The binder covers a patch of the PepSY domain-containing protein from Nitratireductor where a strand, bearing aromatic and aliphatic side chains, lies beside helical and loop segments that carry acidic ones.

Target sequence: MLRKAFSTSHLALLAMALPAIAQSTDPAWLDQVAQEIAAAEQCEVGYFIKVREYELGGRRVYEARVQCVDGRQFDASRAEPDPTFSFAACEVRVC

Starting minibinder, 65 residues: SPAFGGAGYREIMRRLMEMLQRNPAALRSGSVRRFALEFLEFLRRNDENAYIMFRWNLRRAEAKA

In silico complex, binder last:
Amino acid sequence: MLRKAFSTSHLALLAMALPAIAQSTDPAWLDQVAQEIAAAEQCEVGYFIKVREYELGGRRVYEARVQCVDGRQFDASRAEPDPTFSFAACEVRVC
Amino acid sequence: SPAFGGAGYREIMRRLMEMLQRNPAALRSGSVRRFALEFLEFLRRNDENAYIMFRWNLRRAEAKA
């Protein structure tokens, strides 16, 4: 009885062995980039090209390169304690 | 990070991300979905930054599928 389709719902394919953790959230800072770049540059994120998170001099640094659905690319950066990201447009040949 | 130098899987990742941006419905295919999830597990073991990035990209594609 335990092995019926009930235990193998479609969501199990995404979560394999840990249904309660199957929907682990992404790092909040990636969602923040997506929200802020939409407001600042009218860019809907199509996908992230590169992401980096590291520490420099005791400060957490977040960097991402963003591909917008409209074809533009941006470099996003934030270093704590700054609460928001800065965006710089990338020329394809330079980036 | 030595994974940054691994050209093979980075190209696979790039192709998947571009394809899934253009056609999120591809995730309705069981073979595409299985490949993407197996690739995500590979990244989890080998390249944490790529894993984080690809996981976000995959969830966006799921929401659009």

Nothing here is measured in a lab: both the structures and the outcomes are computed. Every substitution is in the binder, and each variant is made from, and compared with, the best design so far, called the current lead. Target residues are always marked as such.

Q: Would G to E at position 6, with Q to V at position 21, strengthen the binder's grip?

A: Yes, predicted binding strengthens, and this variant becomes the current lead. V21 rests against target G46 and Y47 as the glutamine did, while position 6 makes no steady contact. The binder shifts, so E18 gains a hydrogen bond to target Y47 and R60 loses its contacts with target E44, V45 and G46. Neither substitution can be credited alone.

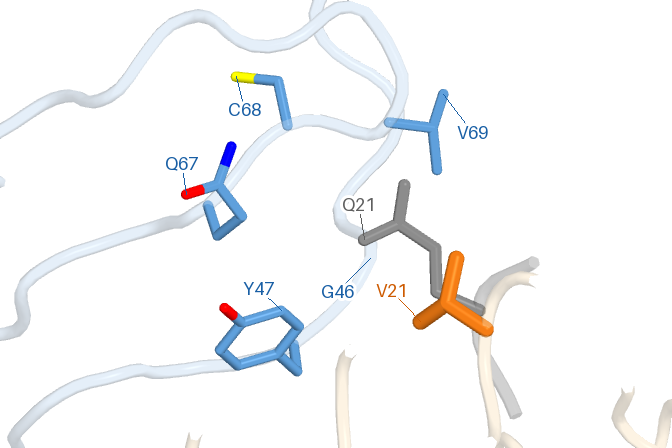
Q to V at position 21 near target G46, Y47 and V69, with the old side chain gray, the new one orange and target residues blue. In every panel, a dashed line is a polar contact in that particular model; only those that persist from model to model count as bonds in the text.

Q: Is R to F at position 55 tolerated without loss of affinity?

A: No, predicted affinity falls sharply. R55 hydrogen-bonds to the side chain and backbone of target T25 and forms a salt bridge with target D26. Phenylalanine can do neither and, in a shifted pose, lies against target I21, apparently a poor exchange.

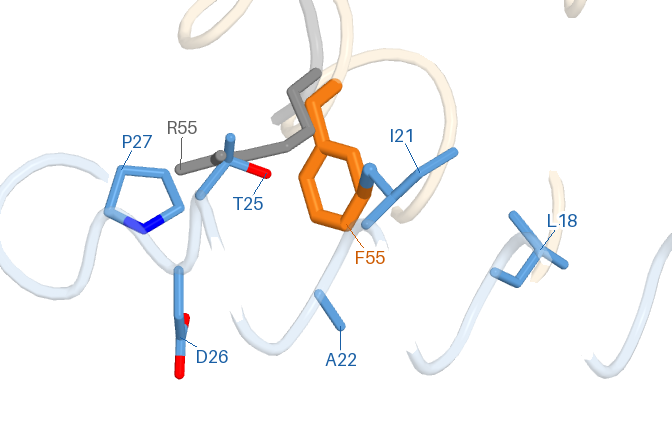
R to F at position 55, with target I21, T25 and D26.

Q: Is E to M at position 18, with L to F at position 40, enhancing, neutral or detrimental for affinity?

A: Strongly detrimental, by prediction. E18 lies against target Y47 and hydrogen-bonds to it, whereas methionine only grazes it. Position 40 has no steady target contact, though a larger residue there could disturb the binder's own packing.

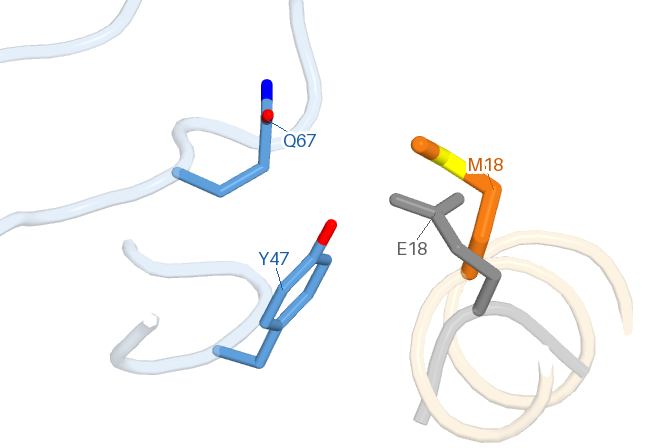
E to M at position 18, with target Y47 and Q67.

Q: Any binding benefit from E to Y at position 18 plus E to N at position 62?

A: None, the pair is a predicted liability. Y18 hardly reaches target Y47, and the hydrogen bond is gone. Position 62 touches target L18 with either side chain, so the contacts point toward position 18 as the cause.

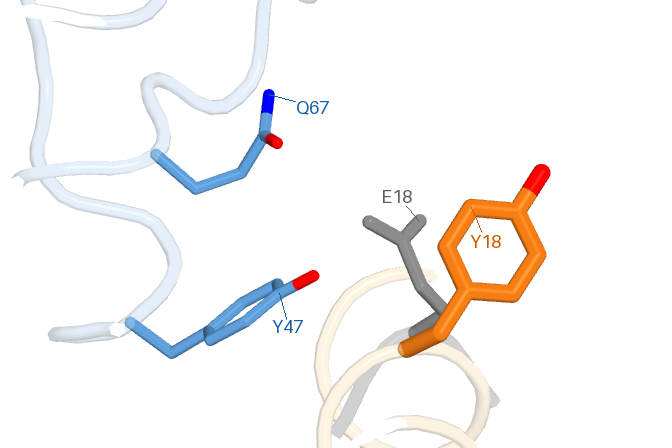
E to Y at position 18, with target Y47 and Q67.

Q: Would R to W at position 14, with L to F at position 58, tighten the grip?

A: No, the modelled grip is much weaker. W14 keeps arginine's contact with target Y47 and adds target I49, but F58 loses leucine's contact with target L18. The binder also moves, separating E18 from target Y47. These losses may outweigh the added packing.

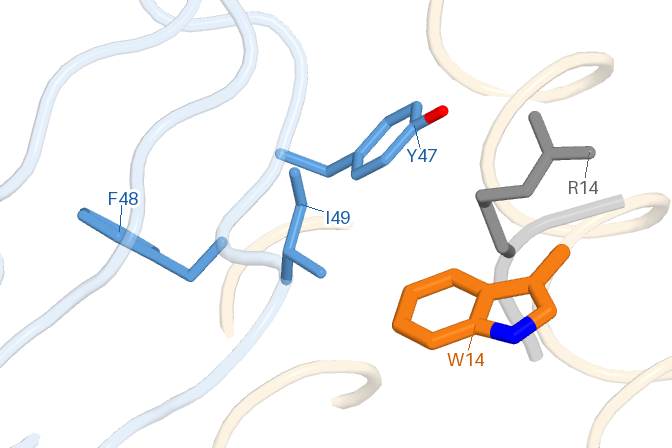
R to W at position 14, with target Y47, F48 and I49.

Q: Is E to Y at position 18 tolerated on its own?

A: No, much of the predicted affinity is lost. Tyrosine again gives up the hydrogen bond and most of the contact with target Y47. With no second substitution involved, the cost belongs to position 18, where the bulky ring seems a poor fit.

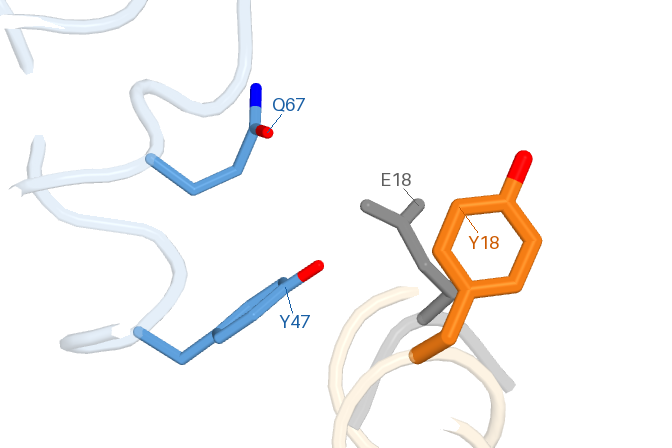
E to Y at position 18, beside target Y47 and Q67.

Q: How does R to D at position 33, with R to M at position 59, rate for affinity: enhancing, neutral or detrimental?

A: Detrimental, with a large computed loss. R59 forms salt bridges with target D26 and D31, while uncharged methionine finds no steady partner. Losing both bridges is a likely cause, although the charge reversal at position 33, which has no steady target contact, may contribute.

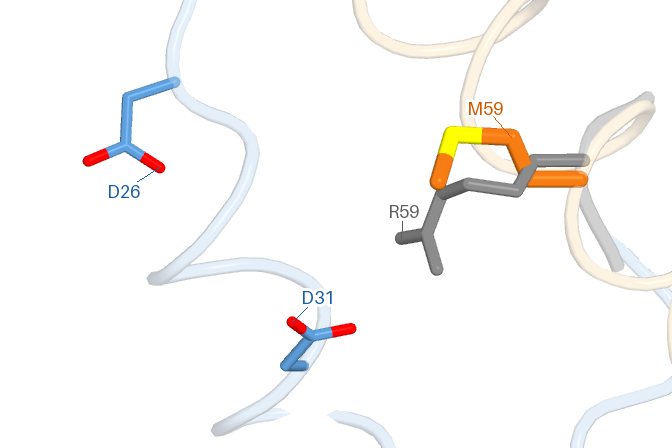
R to M at position 59, with target D26 and D31.

Q: Any benefit from E to H at position 18 together with R to P at position 33?

A: No benefit and no harm are predicted, so the current lead stays. H18 loses hold of target Y47, and position 33 remains out of contact. In the shifted pose, R22 meets target Y47 and N49 meets target R52, which may compensate. The hydrogen bond from position 18 thus appears dispensable in some settings.

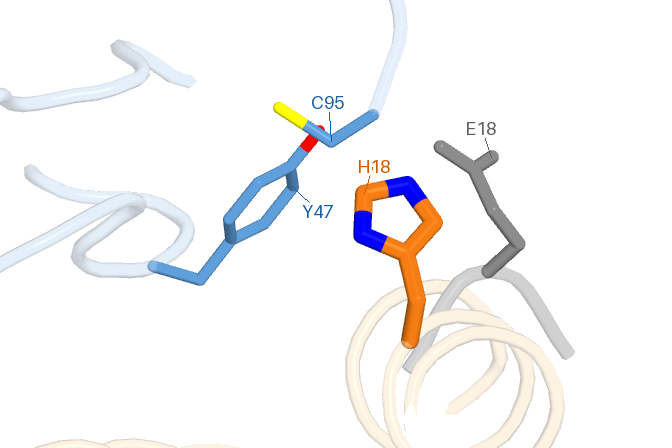
E to H at position 18, with target Y47 and C95 and the old binder laid onto the new pose.

Q: Would M to F at position 13 strengthen binding?

A: No, predicted binding stays roughly where it was. M13 has no steady contact here, and phenylalanine only brushes target F48. As the binder shifts, N49 gains a hydrogen bond to the backbone of target V51 while N57 loses one to that of target F48, perhaps an even trade.

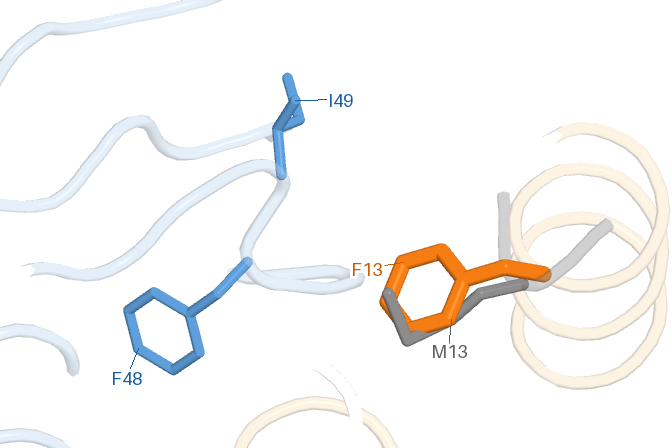
M to F at position 13, with target F48 and I49.

Q: Can the binder take R to F at position 55 and L to Y at position 58 without losing affinity?

A: No, predicted affinity drops. F55 sits against target T25 and P27 but lacks arginine's hydrogen bonds and salt bridge. Y58 loses the contact with target L18, and N57 lets go of target Y47 and F48. Again, nonpolar contact seems unable to replace what R55 supplies.

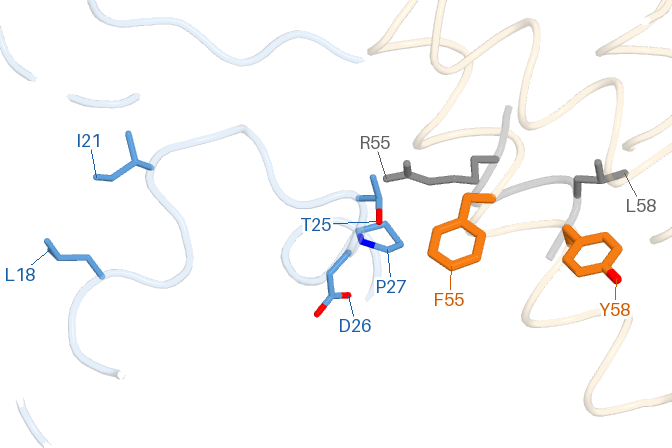
R to F at position 55 and L to Y at position 58, with target L18, T25, D26 and P27.

Q: Is G to T at position 5, with E to D at position 18, enhancing, neutral or detrimental?

A: Enhancing for predicted affinity, and both substitutions pass into the current lead. Aspartate keeps the hydrogen bond and packing with target Y47 on a shorter side chain, while position 5, in a loop, makes no steady contact. The pose adjusts, letting R10 hydrogen-bond to the backbone of target I49 and V21 reach target V69. The shorter acid may allow a better fit, but it is not tested alone.

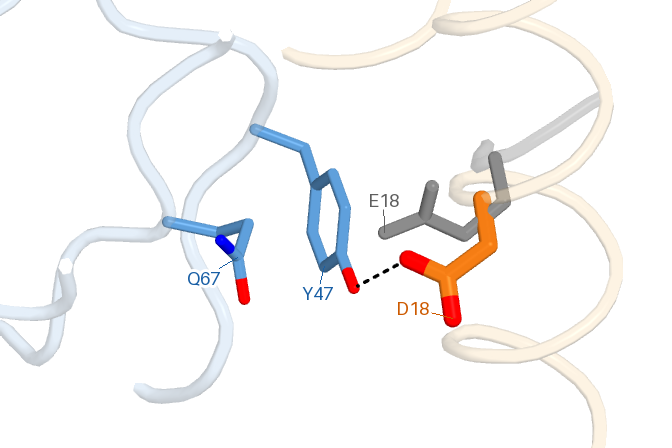
E to D at position 18, with target Y47 and Q67.

Q: Any binding benefit from R to K at position 14 plus K to E at position 64?

A: Neither benefit nor harm is expected. Position 14 only skims target Y47 either way. E64 replaces a salt bridge to target E44 with like charges close together, but R60 now pairs with that target residue, possibly covering the loss.

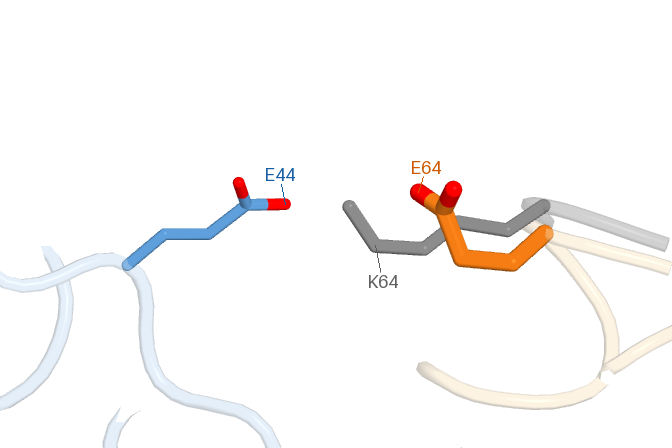
K to E at position 64, with target E44.

Q: Would M to A at position 53 strengthen the hold on the target?

A: Yes, the modelled hold strengthens, making this the current lead. Methionine touches target F48, I49, K50 and V51, and alanine keeps only the last. However, M13 now reaches target I49 and N49 reaches target V51, although R10 loses its backbone hydrogen bond. A small side chain may let its neighbours settle against the strand.

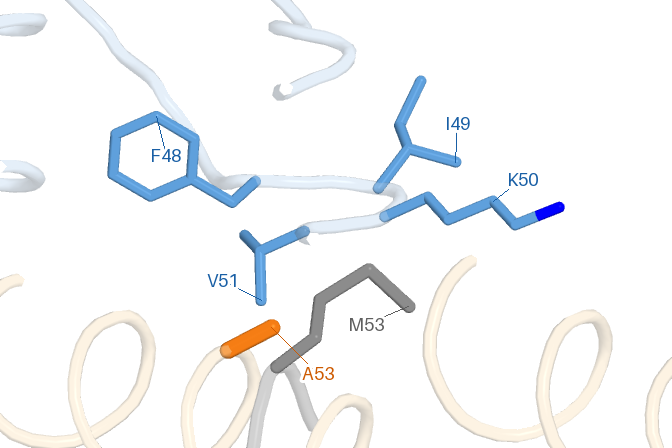
M to A at position 53, with target F48, I49, K50 and V51.

Q: Are M to F at position 13 and A to K at position 53 tolerated together?

A: No, computed affinity falls steeply. K53 adds contact with target F48 and a hydrogen bond to the backbone of target I49. Yet F13 loses methionine's packing with target Y47 and I49, and D18 parts from target Y47. Gains along the binder's fourth helix seem unable to repay losses along its first.

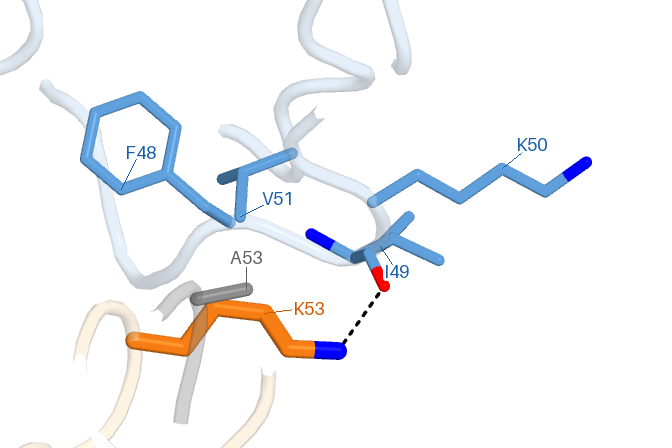
A to K at position 53, with target F48, I49 and V51.

Q: Enhancing, neutral or detrimental: what does N to R at position 49, with R to V at position 59, do to affinity?

A: It is predicted to be highly detrimental. Position 49 leaves target V51 and brings a positive charge against target R52. V59 touches target I21 and A22 but forfeits the salt bridges to target D26 and D31. Either electrostatic change could explain the loss.

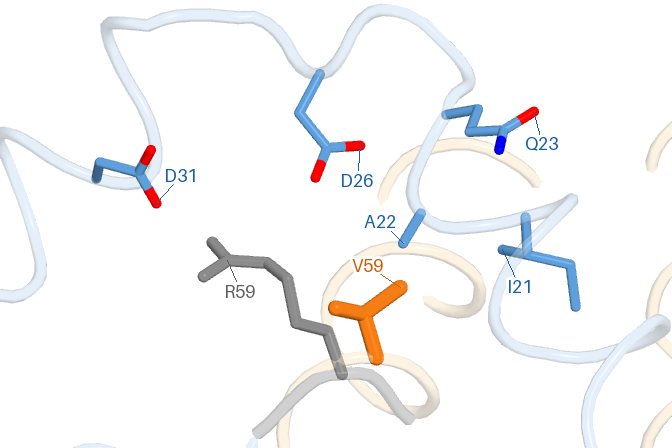
R to V at position 59, with target I21, A22, D26 and D31.

Q: Any gain from R to K at position 55 with K to R at position 64?

A: No gain and no harm to predicted binding. K55 has only glancing contact with target Q23, T25 and D26 in place of arginine's bonds. R64 keeps the salt bridge to target E44 and adds a hydrogen bond to the backbone of target V45. That bond, or the retained charge at position 55, may explain why this variant fares better than those with phenylalanine there.

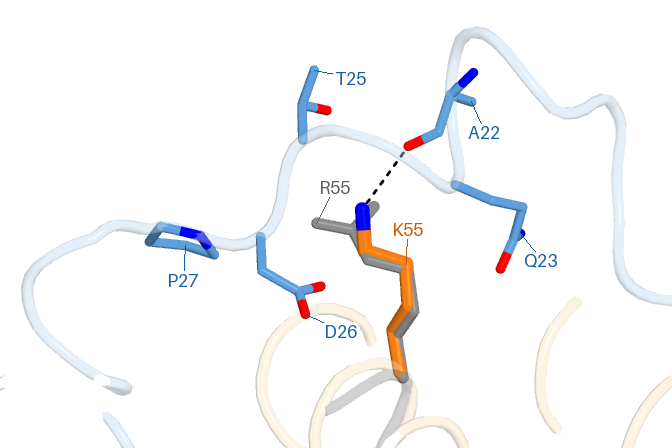
R to K at position 55, with target Q23, T25 and D26.

Q: Would V to Q at position 21 improve the grip?

A: No, predicted binding is about the same, and valine stays. The restored glutamine gives up target G46 and Y47 but still touches target V69 and hydrogen-bonds to its backbone, while R60 regains its salt bridge to target E44. Valine therefore seems inessential in this design.

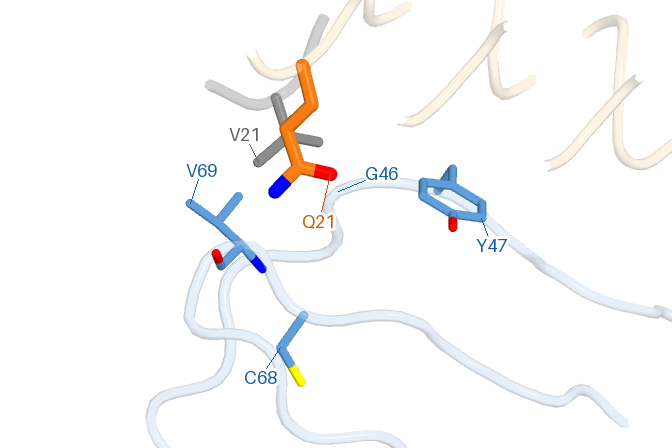
V to Q at position 21, with target G46, Y47 and V69.

Q: Is N to Y at position 49, with R to V at position 60, tolerated without loss of affinity?

A: Yes, with predicted affinity essentially unchanged, so the current lead stands. Y49 extends from target V51 to target R52 and E53, hydrogen-bonding to the latter's backbone. V60 loses only faint contacts with target V45 and G46. The contacts do not explain why no gain follows.

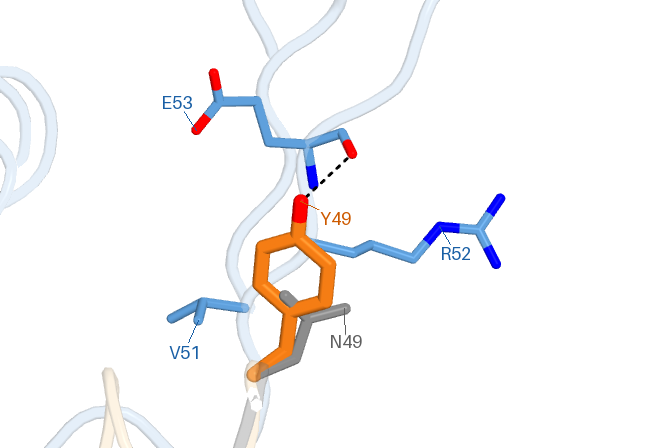
N to Y at position 49, with target V51, R52 and E53.

Q: Is V to I at position 21, with N to Q at position 57, enhancing, neutral or detrimental?

A: Severely detrimental to modelled affinity. Binder I21 keeps all of valine's partners. Q57 still touches target Y47 but loses the hydrogen bond to the backbone of target F48, and M13 comes away from target Y47 and I49. Extra side-chain length may spoil the fit more broadly, since the variant with only F13 changed loses that same bond without harm.

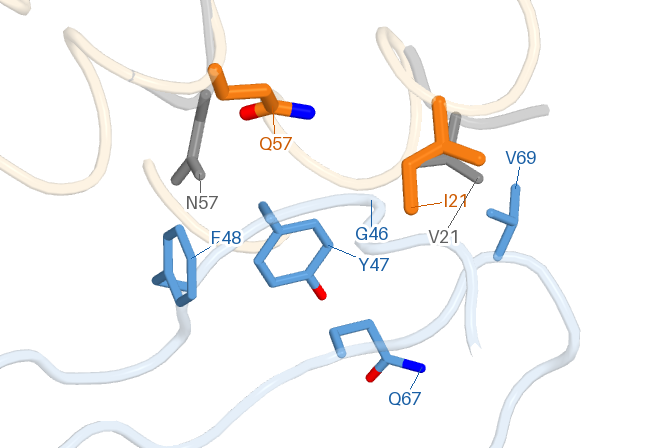
V to I at position 21 and N to Q at position 57, with target G46, Y47, F48 and V69.

The best design overall carries T5, E6, D18, V21 and A53. It is predicted to bind far better than the start, with a confidently modelled interface.

Final sequence: SPAFTEAGYREIMRRLMDMLVRNPAALRSGSVRRFALEFLEFLRRNDENAYIAFRWNLRRAEAKA

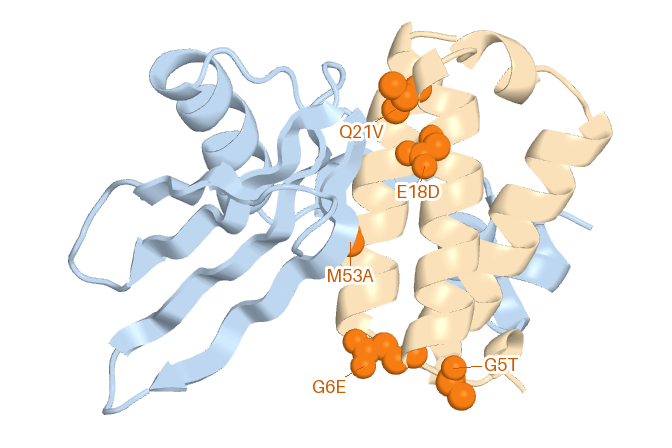
The whole final complex, with the target pale blue, the binder pale orange and side chains that differ from the start as orange spheres.

The predictions favor a binder that meets the target's acidic patch with positive charge and its strand with closely fitted side chains. On the fourth helix, R55 bonds to target T25 and D26, and R59 bridges target D26 and D31. Between them W56, never varied, lies against target L30, A34, V45 and F48. Along the strand, a small alanine is favored at position 53, and N57 reaches the backbone of target F48.

On the first helix, M13, R14, M17, D18 and V21 gather around target Y47. An acid at position 18 features in every improved design, while position 21 accepts valine or glutamine, and positions 60 and 64 appear more forgiving than 55 and 59. The predictions argue against tyrosine at 18 and phenylalanine at 55. Less certainly, because the evidence comes from paired substitutions, they also disfavor methionine at 18, arginine at 49, lysine at 53, glutamine at 57 and nonpolar residues at 59.